Side-chain substitutions in a minibinder for a bacterial PPM-type phosphatase domain

The target, a bacterial PPM-type phosphatase domain-containing protein, had the sequence: MKSYCVTDVGQKRTTNQDFVYASGGLVGNLPNLFVVADGMGGHNAGDEASSYTVEVLLEDIRKNQDTNPIKIIRSAIETANNKVMEKSSSSEALAGMGTTLVVATIIGQYLYVANVGDSRLYLISDKILQITKDHSLVEEMVRIGEINREQARNHPDKNIITRAIGARKKVVIDFFDMRLQRGDIILMCSDGLSNMIEDAEIEKIVKSGPNLQWIGNELIARANQNGGKDNIAVVLIEPLTGEVE

The starting design, a 65-residue minibinder, had the sequence: MSKEEEIREIAEELARFASEYEREGRKDAKFEAALLLDKAFERFDEAERKAFIRAYLRFRKRMRQ

The two are predicted to dock like this:
Amino acid sequence: MKSYCVTDVGQKRTTNQDFVYASGGLVGNLPNLFVVADGMGGHNAGDEASSYTVEVLLEDIRKNQDTNPIKIIRSAIETANNKVMEKSSSSEALAGMGTTLVVATIIGQYLYVANVGDSRLYLISDKILQITKDHSLVEEMVRIGEINREQARNHPDKNIITRAIGARKKVVIDFFDMRLQRGDIILMCSDGLSNMIEDAEIEKIVKSGPNLQWIGNELIARANQNGGKDNIAVVLIEPLTGEVE
Amino acid sequence: MSKEEEIREIAEELARFASEYEREGRKDAKFEAALLLDKAFERFDEAERKAFIRAYLRFRKRMRQ
């Protein structure tokens, strides 16, 4: 497997509250691990929230004796959520901090995904497909029939989220799994990418790129050309590389 | 306090944070909105969520005036 990760502050922010992690090698009993976190909070508490969440996640996974990927990841996210809330409550400087979280691991030909918030995981095969569902207010509005998908896309509330790490004691985590095919590319990103580049253009860049590093750097550049309104985080994975391995 | 009054109060507070985030892009306002929404969706059943969202949209419309 091949992977690449990159993050950029963007054109409008002065601090980067996004955090990325990519390991193609063992993390505890998981054969690999990939993470995107989009931090939130004032006075740079958001970069503490995102980085600390991933730190705790990794520590918990590394010591977990379980072999079930969903149980491992659930326990780690729940532990991270508890520790972020505890740290936030123990310091006025860190009060009101939280983060989104997308976690992925690949075991054999299967992708396992966990999501809290509006960061995203896309599968790019014949077509681009968003695997995660955004935990957002507009998604709830679509569900109850108040707006349609087209209205949601340009809605003034499109960036208001309904779930985050650090928001409450009992975090609700979405899990997804699917079978991968050779040639599939996985893109994980914060909304700094997906708000600046439409899915069709993301697909075009991913499919035309000579390697993951070029693709990731081009995605960052295109998001910045289109305004760079927020921090940008990208993780790219080619899970089923050629049999040279 | 009645459930209807609770829905209206939380919806108005959410609309204020959302309006602040829209105008200023401040991530503390984004997190405060997330906290309010998480609280609302834990406490409200399906019909109450619909009423909450409709009240929120009314407050947002007023605040854009």

The site on the target comprised a glycine-rich patch around M40, G96 and A167, a loop running from P156 through I160 to R168, and a helix presenting L137, E140, M141 and I144. Charged target residues, including R13, D38, D191 and D230, lay beside the glycine-rich patch. The three-helix binder engaged this surface mainly through its second and third helices. All structures and binding effects described here were computed, not measured. Every substitution refers to the binder and was made in the best design so far.

1. F31E/D38E likely disfavored complex formation by a wide margin. Binder F31, in helix 2, had rested against target M40, G96, M97, G98, A164, G166 and A167, whereas glutamate reached only M40, G41 and G96. Binder E38 stayed near target R168 but lost the aspartate's salt bridge. A carboxylate plausibly suited the nonpolar patch poorly, although the two effects could not be separated.

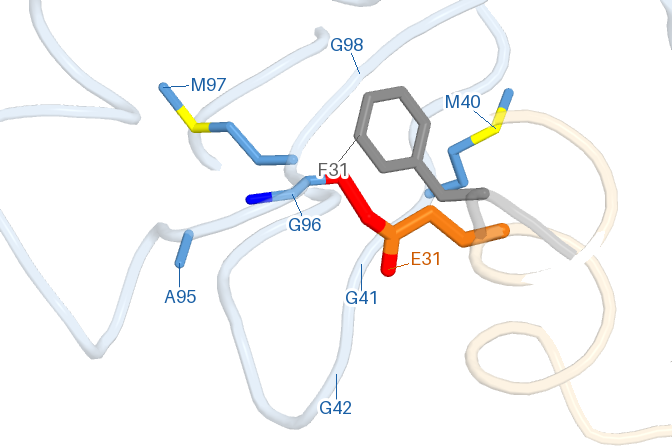
F31E beside target M40, G41 and G96–G98, with the old side chain gray, the new one orange and target residues blue. These views use one predicted model apiece and draw its polar contacts as dashes; the discussion ignores those that don't recur across predictions.

2. E22W/L35K gave a binder likely on par with the starting design, which was retained. In helix 1, tryptophan lay against target P156, which glutamate had only grazed. In helix 2, lysine kept the leucine's contact with target A167. Binder A33 and R64 meanwhile lost their contacts with target I160 and P156, respectively.

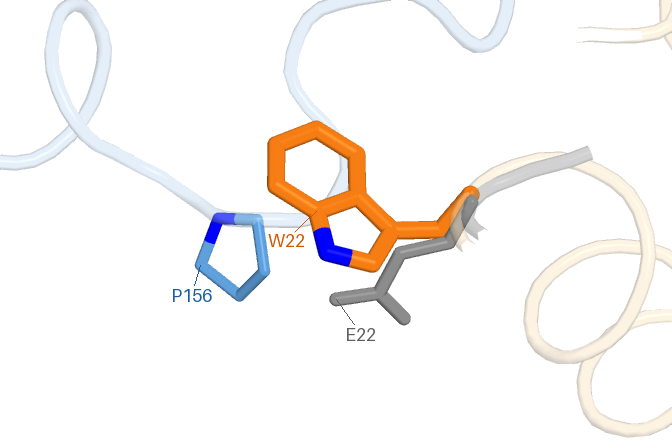
E22W beside target P156.

3. K27H/I53R shifted predicted binding unfavorably. Binder K27, in helix 2, had formed salt bridges with target D38 and D230; histidine instead hydrogen-bonded to target R13, Q17 and D230. Binder I53, in helix 3, had nestled among target L137, E140, M141 and I144, but arginine kept only L137 while pairing with E146. The new polar bonds apparently did not repay the lost charge pairs and nonpolar contact.

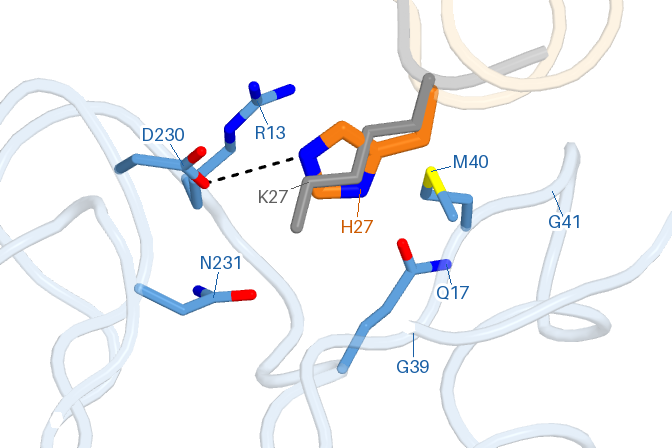
K27H among target R13, Q17, M40, G41 and D230.

4. For K50P, the predicted change in binding was negligible, and it was not adopted. Proline touched target I144, as lysine had. Proline usually disturbs a helix, but its position near the start of helix 3 may have made it tolerable.

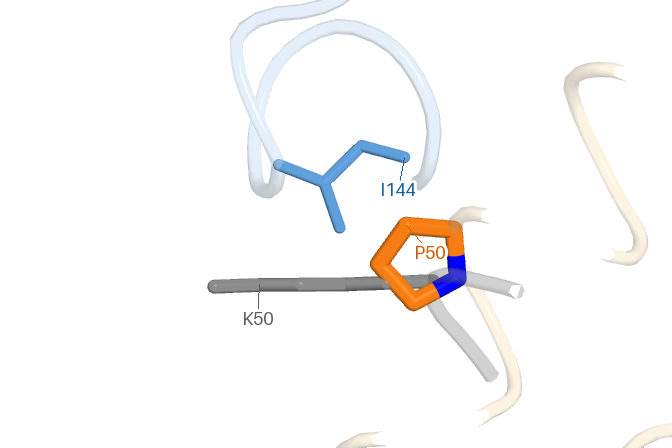
K50P beside target I144.

5. With A34W/I53H, predicted binding weakened greatly. Tryptophan extended the helix 2 alanine's contact with target I161 to T162 and A167, and histidine kept all the isoleucine's neighbors. Elsewhere, binder A18, G25 and K27 lost contacts with target I160, R13 and M40, respectively. The bulky indole may have displaced the binder, or the polar histidine may have suited its greasy surroundings poorly.

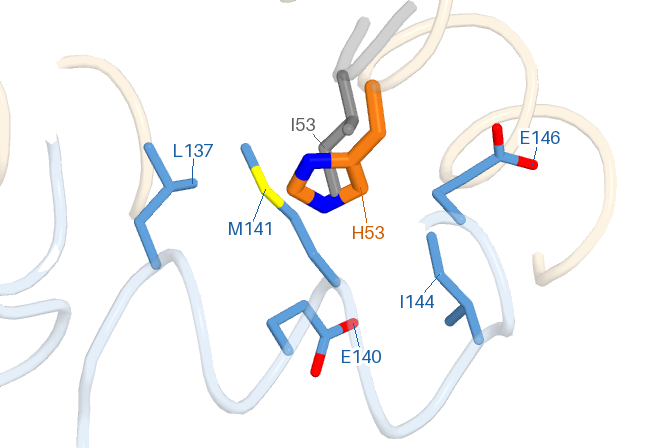
I53H among target L137, E140, M141 and I144.

6. K27Y/R60F likely disfavored complex formation. Tyrosine touched only target R13, giving up both of the lysine's salt bridges. In helix 3, phenylalanine lay against target P156 and D157 but could not reproduce the arginine's salt bridge to D157. Aromatic rings seemed poor replacements for these charges, though neither was tested alone.

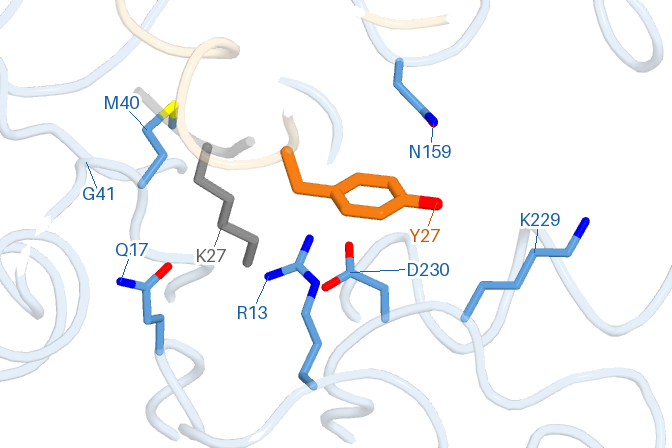
K27Y near target R13, M40, G41 and D230.

7. D28P gave a binder likely looser than the best design so far. The aspartate had touched target G42, while proline made no lasting contact. Binder G25 also lost its backbone hydrogen bond to target R13, and binder K27 its salt bridge to target D38, suggesting that proline disturbed the entry into helix 2.

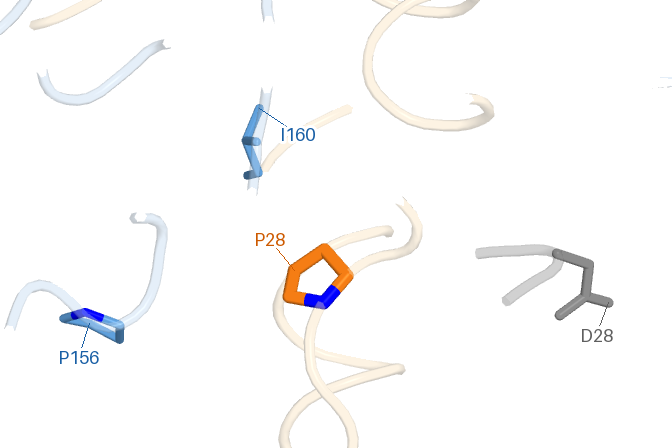
D28P with target P156 and I160, the old binder superimposed on the new pose.

8. L35K shifted predicted binding favorably and was carried forward. Lysine touched target A167 just as leucine had, so the contacts did not explain the gain. Since the same substitution had brought no net benefit in design 2, E22W had probably offset it there.

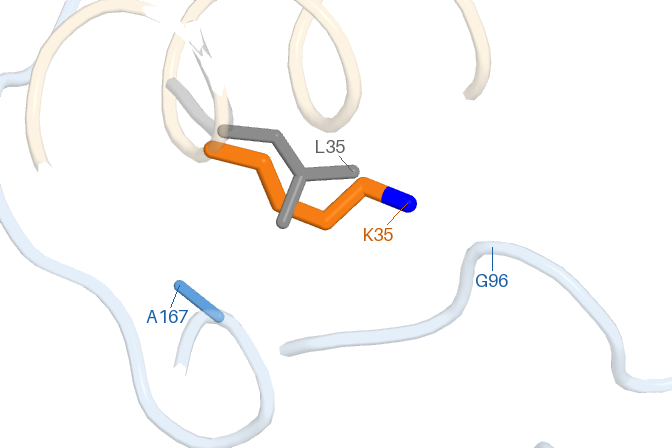
L35K beside target G96 and A167.

9. For A34V, the predicted direction of binding was neither up nor down, and alanine was kept. Valine retained target I161 and added R163, but binder F31 lost contact with target A164. The position evidently accepted a modest enlargement without profiting from it.

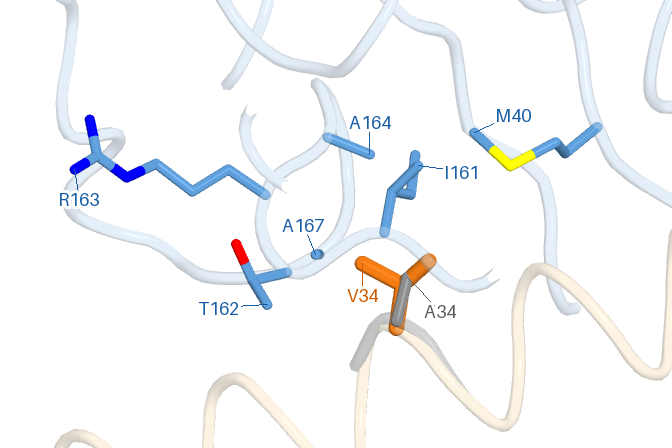
A34V among target I161, T162, R163 and A164.

10. With S19T/F41L, predicted binding improved, and both substitutions joined L35K in the best design so far. Position 19, in helix 1, had no persistent target contact before or after. Leucine, in helix 2, kept the phenylalanine's contacts with target E140 and T162, and binder R60 settled against target D157. The smaller side chain may have fitted more easily, but a contribution from threonine could not be excluded.

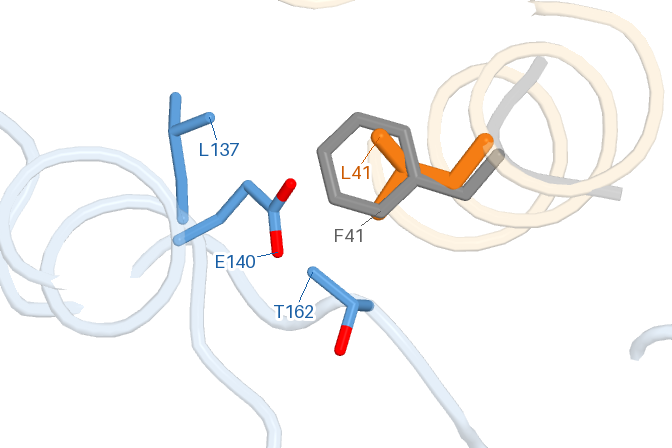
F41L beside target L137, E140 and T162.

11. E4S/K50R likely left complex formation unaffected and was set aside. Position 4, in helix 1, stayed clear of the target, while arginine preserved both the lysine's charge and its contact with target I144.

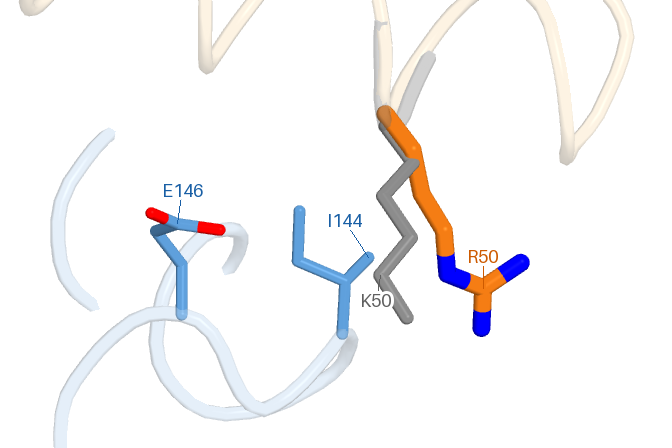
K50R beside target I144 and E146.

12. Y56R gave a binder likely far looser than the best design so far. The helix 3 tyrosine had lain against target L137 and M141 while hydrogen-bonding to D157. Arginine formed a salt bridge with D157 but abandoned both nonpolar partners, and binder L37 also lost target L137. Charge pairing apparently could not replace a ring at this position.

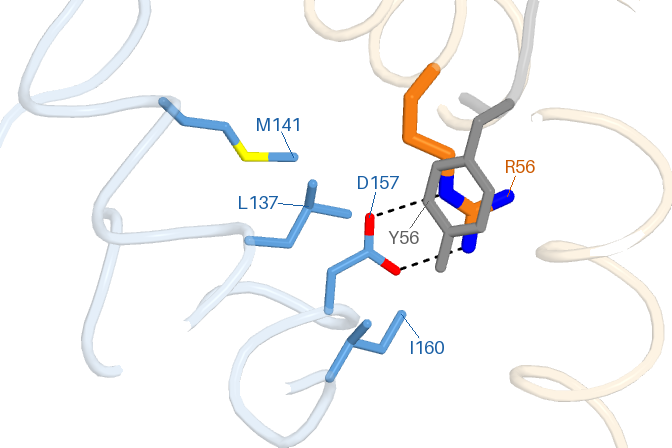
Y56R among target L137, M141, D157 and I160.

13. K50R, placed alone in the best design so far, left predicted binding where it was and was not kept. The contact with target I144 again persisted. Together with design 4, this suggested that the position was permissive.

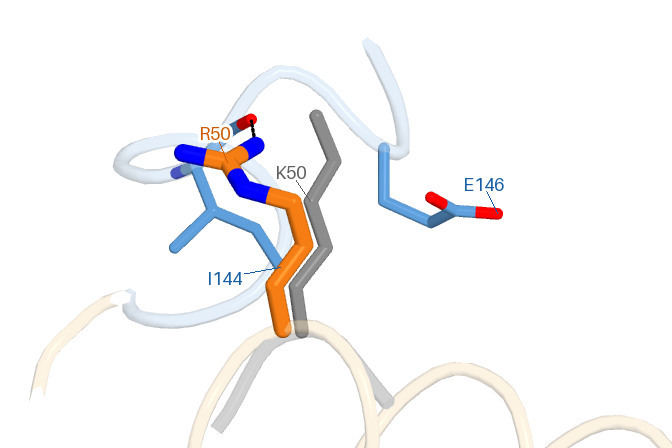
K50R near target I144 and E146.

14. For K39Q/Y56H, predicted binding showed no clear movement, and neither substitution was adopted. Glutamine, in helix 2, only brushed target A167, where lysine had made no regular contact. Histidine lost target M141 but kept L137 and the hydrogen bond to D157. Unlike arginine, it offered a ring with a polar group, which probably preserved much of the tyrosine's role.

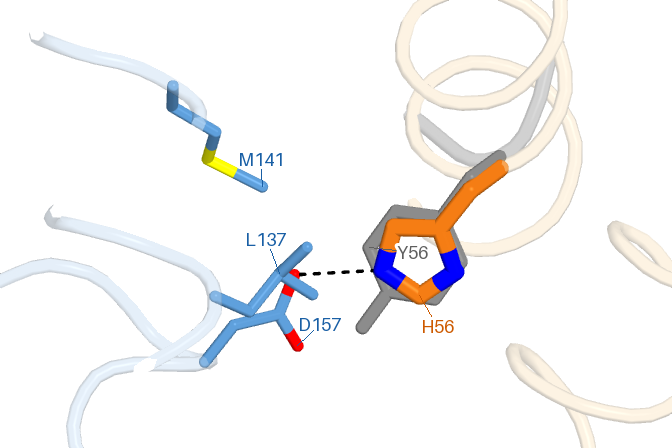
Y56H among target L137, M141 and D157.

15. With E22W/K39Q, predicted binding weakened. Tryptophan again lay against target P156, and glutamine stayed away from the target, so the contacts revealed no cause. Designs 2, 8 and 14 made E22W the likelier culprit.

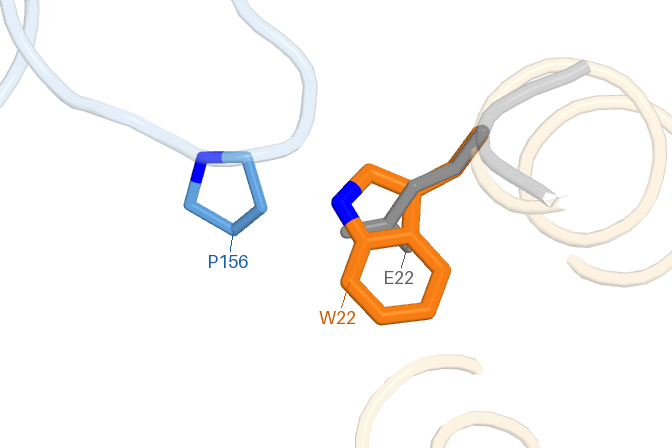
E22W next to target P156.

16. K27Q/Y56H likely left complex formation unaffected and was not retained. Glutamine touched target M40 and G41 but lost the salt bridges to D38 and D230, while histidine behaved as in design 14. The lysine's charge pairs thus appeared dispensable here, perhaps because glutamine also removed a positive charge from beside target R13.

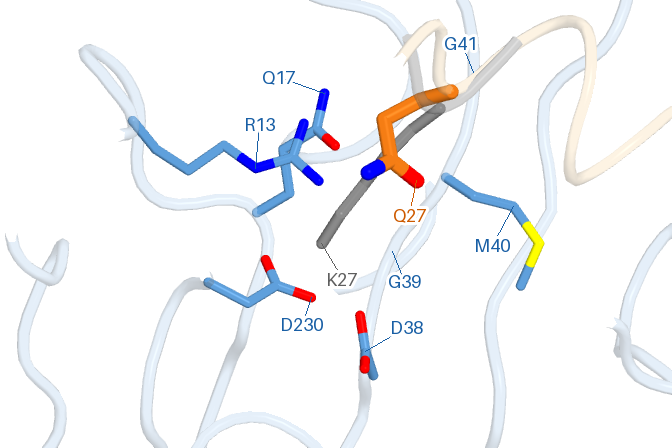
K27Q among target R13, D38, M40, G41 and D230.

17. E22W/K27Q gave a binder likely much looser than the best design so far. Tryptophan now met target N159 rather than P156, and glutamine hydrogen-bonded to target R13 with no contact to M40 or the aspartates. Binder A18 and A33 both lost target I160. Because K27Q had been tolerated in design 16, the tryptophan, alone or in combination, may have pushed the binder out of register.

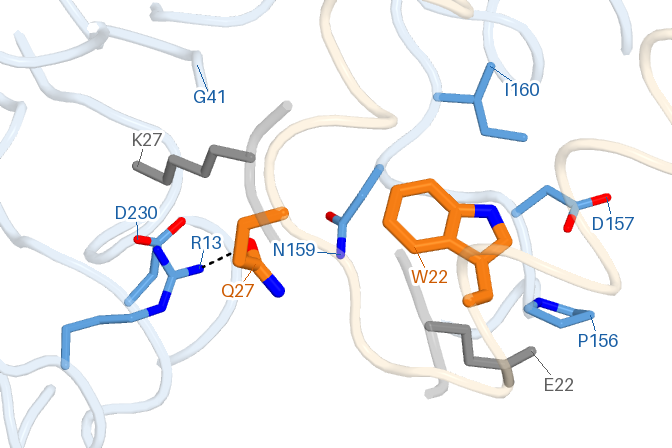
K27Q and E22W near target R13, G41, P156, N159 and I160.

The best design overall was design 10, carrying S19T/L35K/F41L. It ranked far above the starting design in predicted binding, and its interface was modelled with confidence. Its sequence was: MSKEEEIREIAEELARFATEYEREGRKDAKFEAAKLLDKALERFDEAERKAFIRAYLRFRKRMRQ

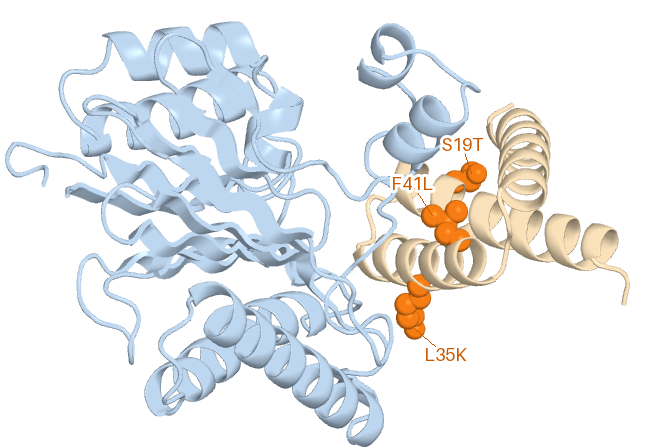
The complete final complex, with the target pale blue, the binder pale orange and side chains differing from the start as orange spheres.

Taken together, the predictions favored nonpolar anchors bordered by charge pairs. Binder F31 covered the target's glycine-rich patch and binder I53 met its helix, and designs that made either polar fared worse, always alongside a second substitution. Position 56 favored a ring able to touch target L137 and hydrogen-bond to D157. Position 34 suited a small side chain, position 35 favored lysine over leucine, and leucine at 41 was favored in combination with threonine at 19. Binder D38 and R60 paired with target R168 and D157, respectively, while binder K27 reached target D38 and D230 but could yield to glutamine in one setting. Position 50 tolerated variation. The predictions argued against arginine at 56, proline at 28 and, less directly, tryptophan at 22 or 34 and tyrosine at 27. New contacts alone were a poor guide, since several designs gained them while their predicted binding fell.